User: The target is a DUF4440 domain-containing protein from Morganellaceae.

Target sequence: MNNQKELIAHQSIMELHQWIEDVFTNDQQKGAVSLEKLLSCFSPEFSMITTRGHIAFFVQVSELFHQNIGYKPSLKIEIDSIKTLVNTGDTVVCQYRETHCMNGINQSRWSVVIIEFKEGNALWRYLHETSIVV

Starting antibody Fv, numbered sequentially along each chain: VH: QVQLVQSGAEVKKPGASVKVSCKASGYTFAGYYINWMRQAPGQGLEWMGWINYQNGGTTYADKFQGRVTFTLDTSISTAYMELSRLRSDDTAVYYCARADSGDIYQKDALDIWGQGTLVTVSS VL: DVVMTQSPLSLPVTLGQPASISCRSSQSPGSSSLFTFLHWYLQKPGQSPQLLIYLVSNRFSGVPDRFSGSGSGTDFTLKISRVEAEDVGVYYCMQRHKFLRTFGQGTKLEIK

In silico complex, binder last:
């Protein structure tokens, strides 16, 4: 039987990346509204390791998105292969593949996210990305 | 291998227009934005704007808004910059350069530059 | 509007000695080297500019390890640990803010 937290975590992975795409494309001027939704998904204690091995915190991730509203109007983000690795207490850990498609060029990564639930809300606590080298 | 090749030097009168070309070789424009810069004699680099290869969308620096137009001819992998109503202080070397536009964590730096095109505006 | 201020504007250096170039922005380009759109370029005499350092501290392919970048907030620094004759030229910082790109005034490095 599927846990409700697992389903919410998978939905958060899909929604967050749709909002990232909305920010970068700014299609029909949705960038600013989607940015608000996107940023609400992060824990204040969020940190990540990017595909380039750099550490980023919530402030830097927020700055990235604010600087990029409409900057990549042809960006398409595809998510697949979501797999729950841990589901215990208020913590869900998922692995998924994330592909950025632009002008027929794809760049993919494997991602691991730690999502913590507070008052029923899924908050992104940690993200680790590893490039898929082709 | 990968390069941006610009059109040759031009001499213009005040009030004329100039159109500088920037041709990509060794790759297509797909996945890149073309930026335009200029450099007056003895002066620093000045960003003029950019064009998105995918949709032709442009951004112009405020100083050049209304005088500069960027276009693309994707069939020959060539970008163009046209500057109108030329003044003597538009005398400069004009550069094109590409910015990588892959995923959201790109360098976003100008990694390949054209050789430059001298435009001289004199009476 | 972002203003980028480089210091010094002229930098005479003895061969083999270190050099340091400062770049200050009127508006922070970011607070992490990964997401801070601040880059360094070298224009050698008679040549087009070339990328040296991207995103504050990352050396571009083929750039010698004697070049390093650092900084945060509004203050950024390019360092050359030992200046060689081939390092002569004008150094520019550039930042991106949303769609806009702004260059510093340039720092001319010369061998004295």
């Amino acid at each position: 039987m599927n846990n409700q937290k697992e389903l919410i975590a998978h939905q958060s992975i899909m929604e967050l990346h749709q909002w990232i795409e909305d920010v970068f494309t700014n299609d029909q001027q949705k960038g600013a509204v989607s940015l608000e939704k996107l940023l609400s998904c992060f824990s204040p204690e969020f940190s990540m390791i990017t595909t380039r091995g750099h550490i980023a915190f919530f402030v830097q991730v927020s700055e990235l998105f604010h600087q990029n509203i409409g900057y990549k109007p042809s960006l398409k983000i595809e998510i697949d292969s979501i797999k729950t690795l841990v589901n215990t207490g208020d913590t869900v850990v998922c692995q998924y593949r994330e592909t950025h498609c632009m002008n027929g060029i794809n760049q993919s990564r494997w991602s691991v996210v730690i999502i913590e639930f507070k008052e029923g809300n899924a908050l992104w606590r940690y993200l680790h990305e590893t490039s898929i080298v082709v | 291998q990968v390069q941006l090749v610009q059109s040759g030097a031009e001499v213009k009168k005040p009030g004329a227009s100039v159109k500088v070309s920037c041709k990509a070789s060794g790759y297509t424009f797909a996945g890149y934005y073309i930026n335009w810069m200029r450099q007056a004699p003895g002066q620093g680099l000045e960003w003029m704007g950019w064009i998105n290869y995918q949709n032709g969308g442009t951004t112009y620096a405020d100083k050049f808004q209304g005088r500069v137009t960027f276009t693309l001819d994707t069939s020959i992998s060539t970008a163009y910059m046209e500057l109108s109503r030329l003044r003597s202080d538009d005398t400069a070397v004009y550069y094109c350069a590409r910015a990588d536009s892959g995923d959201i964590y790109q360098k976003d730096a100008l990694d390949i530059w054209g050789q430059g095109t001298l435009v001289t505006v004199s009476s | 509007d972002v203003v980028m201020t480089q210091s010094p504007l002229s930098l005479p250096v003895t061969l083999g000695q270190p050099a340091s170039i400062s770049c200050r922005s009127s508006q922070s380009p970011g607070s992490s080297s990964l997401f801070t759109f601040l880059h360094w370029y070298l224009q050698k005499p008679g040549q087009s500019p070339q990328l040296l350092i991207y995103l504050v501290s990352n050396r571009f392919s083929g750039v010698p390890d004697r070049f390093s970048g650092s900084g945060s907030g509004t203050d950024f620094t390019l360092k050359i640990s030992r200046v060689e004759a081939e390092d002569v030229g004008v150094y520019y910082c550039m930042q991106r803010h949303k769609f806009l790109r702004t260059f510093g005034q340039g720092t001319k490095l010369e061998i004295k």

All structures and outcomes here are predicted, not measured, and real binding may differ.

The first trial is light-chain Ser32→Thr, where the serine rests against target Gln60. Is the variant predicted to retain, exceed or fall short of the starting design's binding?

Expert: It falls far short in the prediction, with no reliable placement on the target. Threonine keeps the hydroxyl but adds a branching methyl group, which may crowd this loop or restrict its shape.

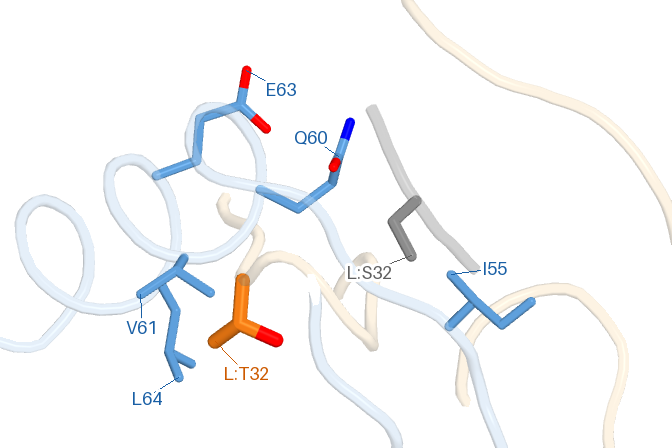
Light-chain Ser32→Thr is overlaid on the earlier pose, with the old side chain gray, the new one orange, and target residues including Gln60 and Glu63 blue. Throughout, dashed lines are the polar contacts of just the one model drawn; the description keeps to bonds found in a majority of the models.

User: Light-chain Arg96→Gly replaces a residue that hydrogen-bonds to target Asn68 and the Gln67 backbone and lies against Tyr71. Which is expected to bind more tightly, variant or start?

Expert: The start, by a wide predicted margin. The variant has no dependable pose, probably because glycine offers neither arginine's hydrogen-bond donors nor its long packing surface.

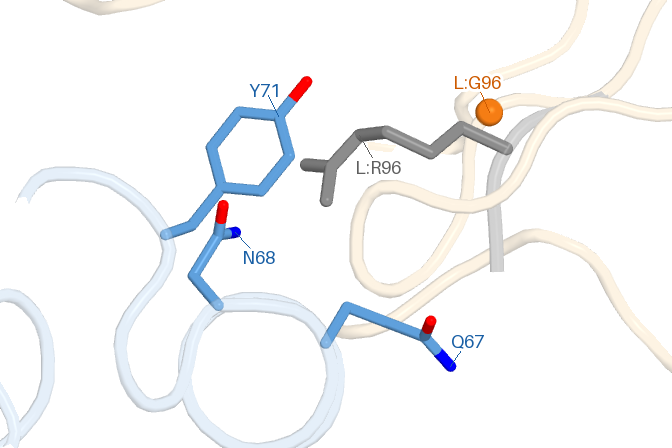
Light-chain Arg96→Gly is overlaid on the earlier pose beside target Gln67, Asn68 and Tyr71.

User: Light-chain His97 and Arg101 hydrogen-bond to target Gln67 and Tyr71, respectively. True or false: His97→Asp + Arg101→Phe would cost predicted binding.

Expert: True, a great deal, and the modelled complex becomes uncertain. Aspartate is shorter than histidine and phenylalanine lacks a side-chain donor, so both bonds may be lost. Neither change can be blamed individually.

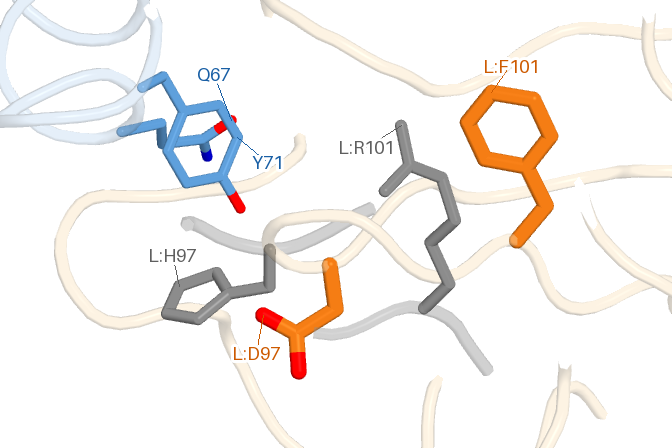
Light-chain His97→Asp + Arg101→Phe is shown with target Gln67 and Tyr71.

User: Heavy-chain Ser101 only grazes target Lys72 and Met102. Does Ser101→Arg retain, exceed or fall short of the start's predicted binding?

Expert: It falls far short, leaving no trustworthy contacts to inspect. A long, positive side chain may be hard to accommodate near target Lys72.

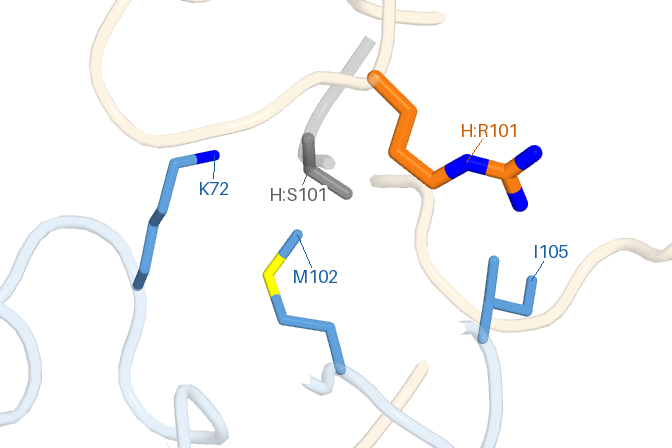
Heavy-chain Ser101→Arg is shown with target Lys72, Met102 and Ile105.

User: Heavy-chain Asp100→Phe alters a residue in faint contact with target Lys72. Which should bind more tightly in the model, variant or start?

Expert: The start, by far, and the variant's position is unresolved. The faint contact explains little, though the aspartate may complement nearby positive charge or support its own loop.

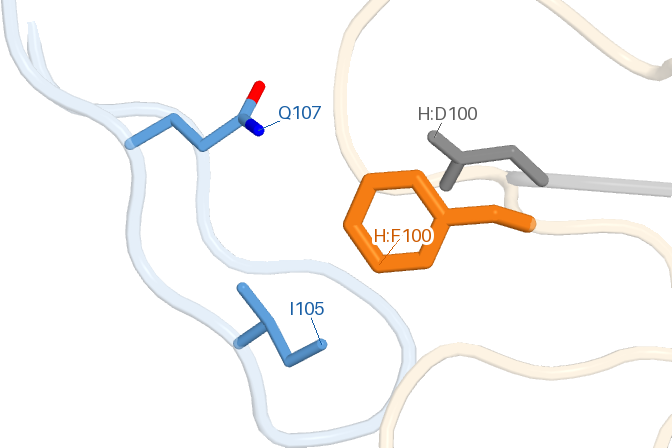
Heavy-chain Asp100→Phe is shown with target Ile105 and Gln107.

User: Light-chain Lys98 leans on target Gln67 and bonds to it through its own backbone. True or false: Lys98→Asp would weaken predicted binding.

Expert: True, severely, and no convincing pose emerges. Aspartate could still make a backbone bond, so the shorter side chain or reversed charge is the likelier cause.

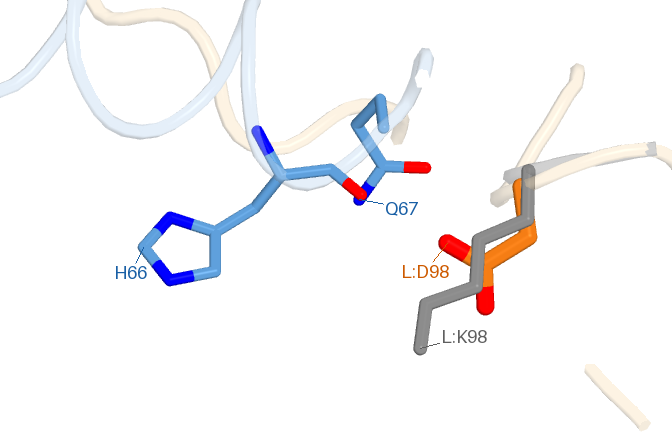
Light-chain Lys98→Asp is overlaid on the earlier pose near target His66 and Gln67.

User: Heavy-chain Tyr105 sits against target Leu64 and Glu129, hydrogen-bonds to that glutamate, and bonds through its backbone to target Arg52. Does Tyr105→Asp match, exceed or fall short of the start?

Expert: Its predicted binding falls far short, with no settled placement. It probably sacrifices the ring's packing while bringing a negative charge toward target Glu129.

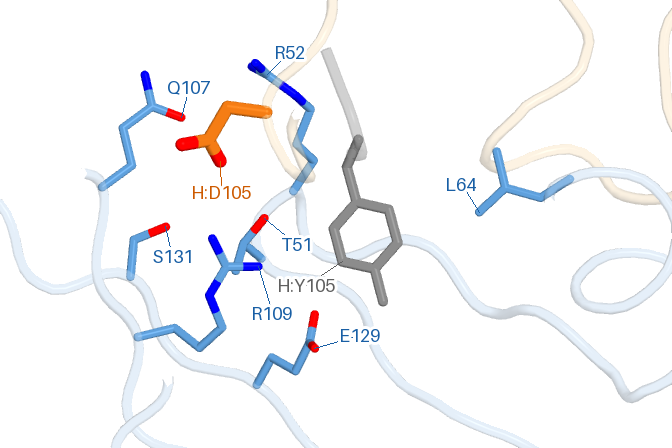
Heavy-chain Tyr105→Asp is overlaid on the earlier pose near target Arg52, Leu64 and Glu129.

User: Next is heavy-chain Ile104→Phe + light-chain Leu34→Gly. The isoleucine nestles against target Phe24 and His100, the leucine against target Thr50 and His54. Is the variant or the start predicted to bind better?

Expert: The start is strongly favored, and the variant cannot be placed reliably. Phenylalanine might overfill one site while glycine empties the other, but this trial cannot separate the two.

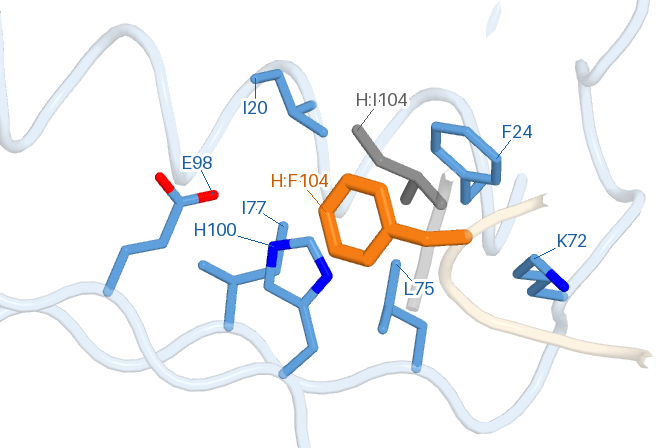
Heavy-chain Ile104→Phe is overlaid on the earlier pose near target Phe24, Leu75 and His100.

User: True or false: light-chain Leu34→Gly alone, removing the side chain that meets target Thr50 and His54, would cost predicted binding.

Expert: True, the loss is large and the pose again uncertain. Leucine's hydrophobic bulk seems important. This change could account for the paired result, so the effect of heavy-chain Ile104→Phe remains unknown.

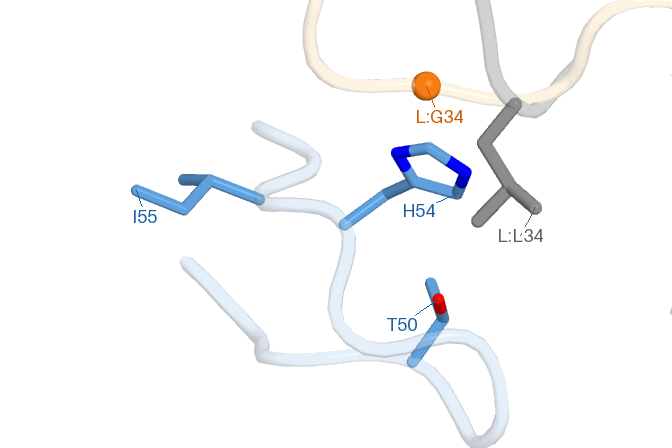
Light-chain Leu34→Gly is shown with target Thr50, His54 and Ile55.

User: Heavy-chain Asp108 touches and hydrogen-bonds to target Tyr71. Does Asp108→Asn retain, exceed or fall short of the start's modelled binding?

Expert: It falls far short, without a dependable pose. Asparagine is similar in size and can still hydrogen-bond, which suggests that the charged carboxylate itself matters.

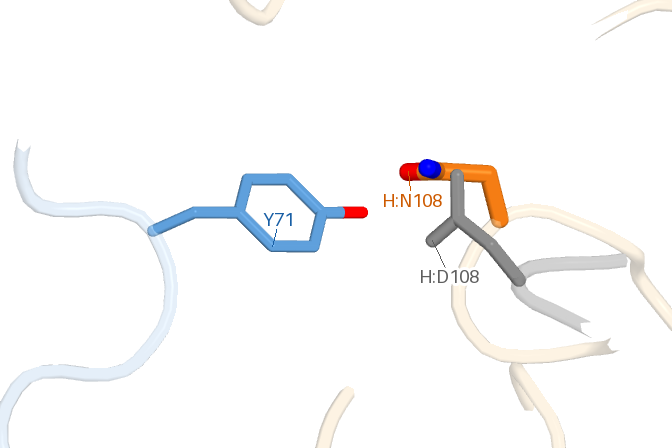
Heavy-chain Asp108→Asn is overlaid on the earlier pose beside target Tyr71.

User: Heavy-chain Gly102 just brushes target Lys72, Met102 and Gln107. Compare Gly102→Arg with the start: which is predicted to bind more tightly?

Expert: The variant, which becomes the best design so far. Arginine only skims target Met102, Ile105 and Gln107. Meanwhile, heavy-chain Asp103 loses its backbone bond to target Gln107, and light-chain Leu34 loses its packing against target Thr50. These contacts do not explain the gain.

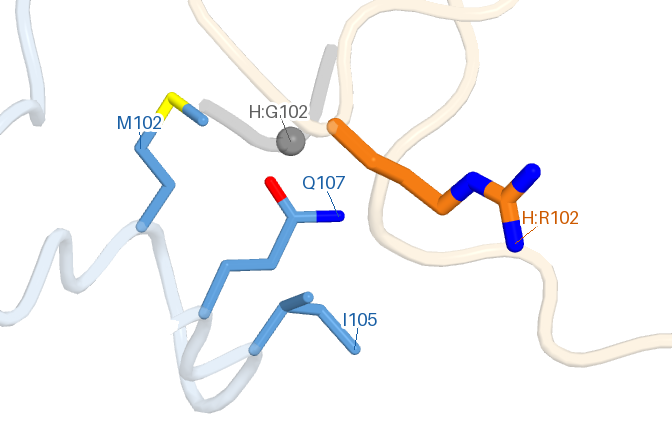
Heavy-chain Gly102→Arg is shown with target Met102, Ile105 and Gln107.

User: With that arginine carried forward, light-chain Phe99→Tyr alters a ring lying against target Gly70 and Tyr71. True or false: predicted binding would suffer.

Expert: True, heavily, and the complex is no longer well defined. Only a hydroxyl is added, so this spot may lack either room or a polar partner for it.

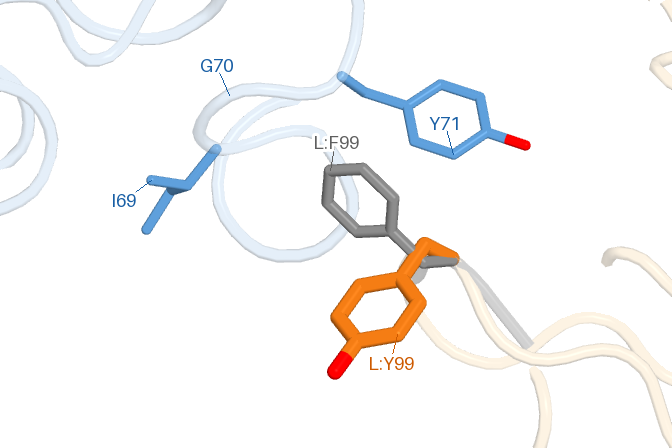
Light-chain Phe99→Tyr is shown with target Ile69, Gly70 and Tyr71.

User: Heavy-chain Asp108 still hydrogen-bonds to target Tyr71. Does Asp108→Lys match, exceed or fall short of the best design so far?

Expert: Its expected binding falls far short, with no credible placement. Both a neutral and a positive replacement fare badly, pointing to a need for the acid, perhaps partly to organize the antibody's own loops.

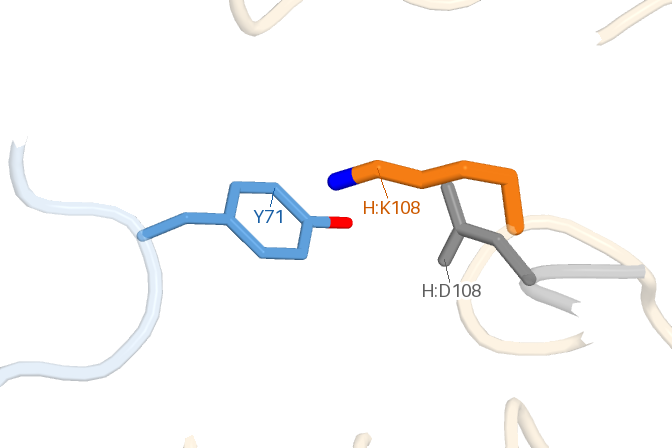
Heavy-chain Asp108→Lys is overlaid on the earlier pose beside target Tyr71.

User: Light-chain Phe37 scarcely reaches target Gln67 and Asn68. Which is predicted to bind more tightly, the Phe37→Tyr variant or the best design so far?

Expert: The variant, by a large margin, so the change is kept. Tyrosine settles against target Gln67 and hydrogen-bonds to Asn68, suggesting that its hydroxyl supplies a missing polar partner. Nearby, light-chain Ser32 gains a bond to target Glu63 and light-chain Leu34 meets target Gln60, while light-chain Phe35 loses its packing against target Ala56.

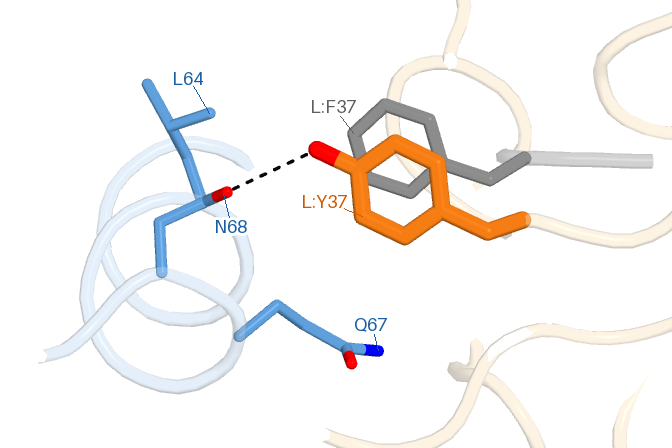
Light-chain Phe37→Tyr is shown with target Leu64, Gln67 and Asn68.

User: Heavy-chain Tyr33 rests on target Tyr71 and hydrogen-bonds to its backbone. True or false: Tyr33→Leu would cost some binding.

Expert: False; predicted binding is about the same, and the best design so far stays as it is. Leucine keeps the packing without the bond, which appears dispensable. Heavy-chain Ser101 gains a bond to target Lys72, while light-chain Ser32 and Leu34 lose their newly gained contacts with target Glu63 and Gln60.

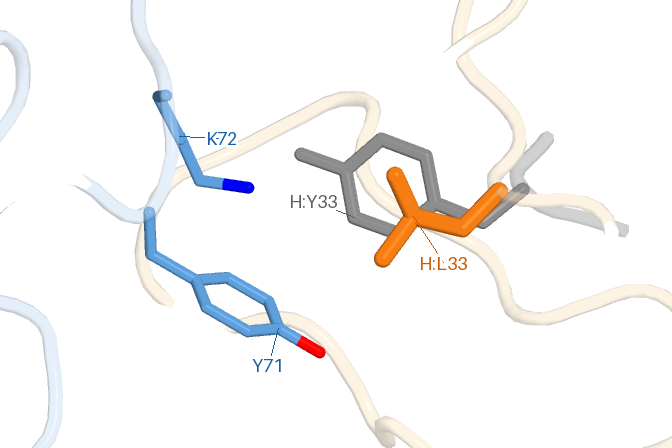
Heavy-chain Tyr33→Leu is shown with target Tyr71 and Lys72.

User: Consider heavy-chain Tyr33→Gly + light-chain Ser32→Gly. The tyrosine engages target Tyr71 as before, and the serine touches target Gln60 and bonds to Glu63 through both backbone and side chain. Does the variant or the best design so far bind more tightly?

Expert: The variant is predicted to, and both changes are carried forward. Neither glycine keeps a consistent contact with the target, so direct interactions do not explain the gain. Extra room or flexibility may help neighboring residues settle, but neither change can take the credit alone.

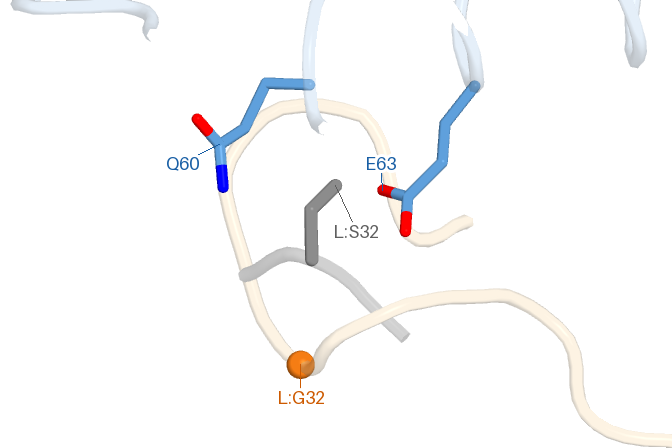
Light-chain Ser32→Gly is shown with target Gln60 and Glu63.

User: Heavy-chain Tyr53 now lies against target Asn103. Does Tyr53→Thr retain, exceed or fall short of the binding of the best design so far?

Expert: It falls short in the prediction and is not kept. Threonine hardly reaches target Asn103. Heavy-chain Asn52 also loses its bond to the target Tyr71 backbone, and heavy-chain Gln54 its packing against target Lys72 and Pro73, so the ring may help seat the whole loop.

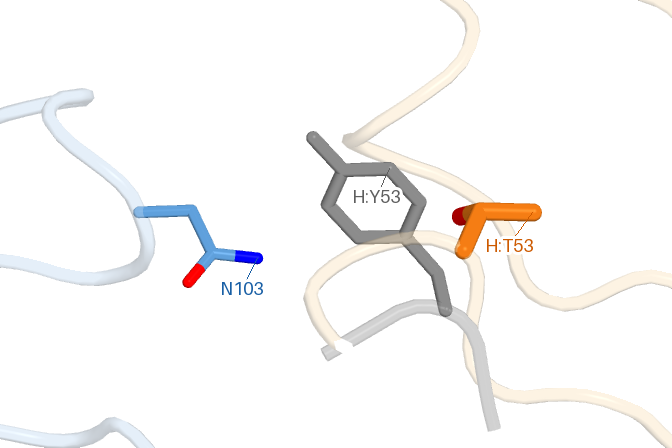
Heavy-chain Tyr53→Thr is shown with target Asn103.

User: Which design ranks highest overall?

Expert: The one with heavy-chain Tyr33→Gly + Gly102→Arg and light-chain Ser32→Gly + Phe37→Tyr. Its predicted binding is far better than the start's, and its interface is modelled with confidence.

Its sequence: VH: QVQLVQSGAEVKKPGASVKVSCKASGYTFAGYGINWMRQAPGQGLEWMGWINYQNGGTTYADKFQGRVTFTLDTSISTAYMELSRLRSDDTAVYYCARADSRDIYQKDALDIWGQGTLVTVSS VL: DVVMTQSPLSLPVTLGQPASISCRSSQSPGSGSLFTYLHWYLQKPGQSPQLLIYLVSNRFSGVPDRFSGSGSGTDFTLKISRVEAEDVGVYYCMQRHKFLRTFGQGTKLEIK

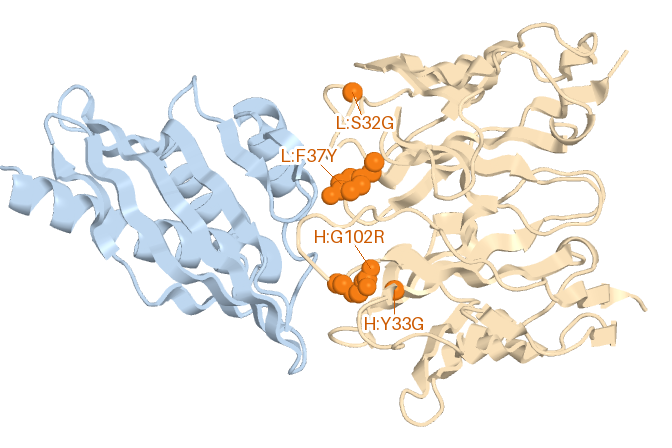
The whole final complex shows the target in pale blue and the binder in pale orange, with side chains that differ from the start as orange spheres.

User: What does this target want from a binder?

Expert: The predictions favor hydrogen bonds and close packing along target Gln67 to Tyr71. Light-chain Tyr37, Arg96, Lys98 and Phe99 each have individual support, while light-chain His97 and Arg101 are supported only as a pair.

They also favor hydrophobic bulk at light-chain Leu34, near target His54, Ala56 and Gln60, and tyrosines at heavy-chain 105, against target Leu64 and Glu129, and heavy-chain 53, against target Asn103. Heavy-chain Ile104 covers target Phe24 and His100, though no trial isolates it.

Acids are preferred at heavy-chain Asp100, which forms a salt bridge with target Arg52 in the final model, and heavy-chain Asp108, despite its lack of a clear target contact there. Arginine suits heavy-chain 102, and glycines at heavy-chain 33 and light-chain 32 are favored together.

The predictions argue against threonine at light-chain 32, arginine at heavy-chain 101, a hydroxyl on light-chain Phe99, aspartate at light-chain 98 or heavy-chain 105, and cutting light-chain Leu34 or Arg96 back to glycine.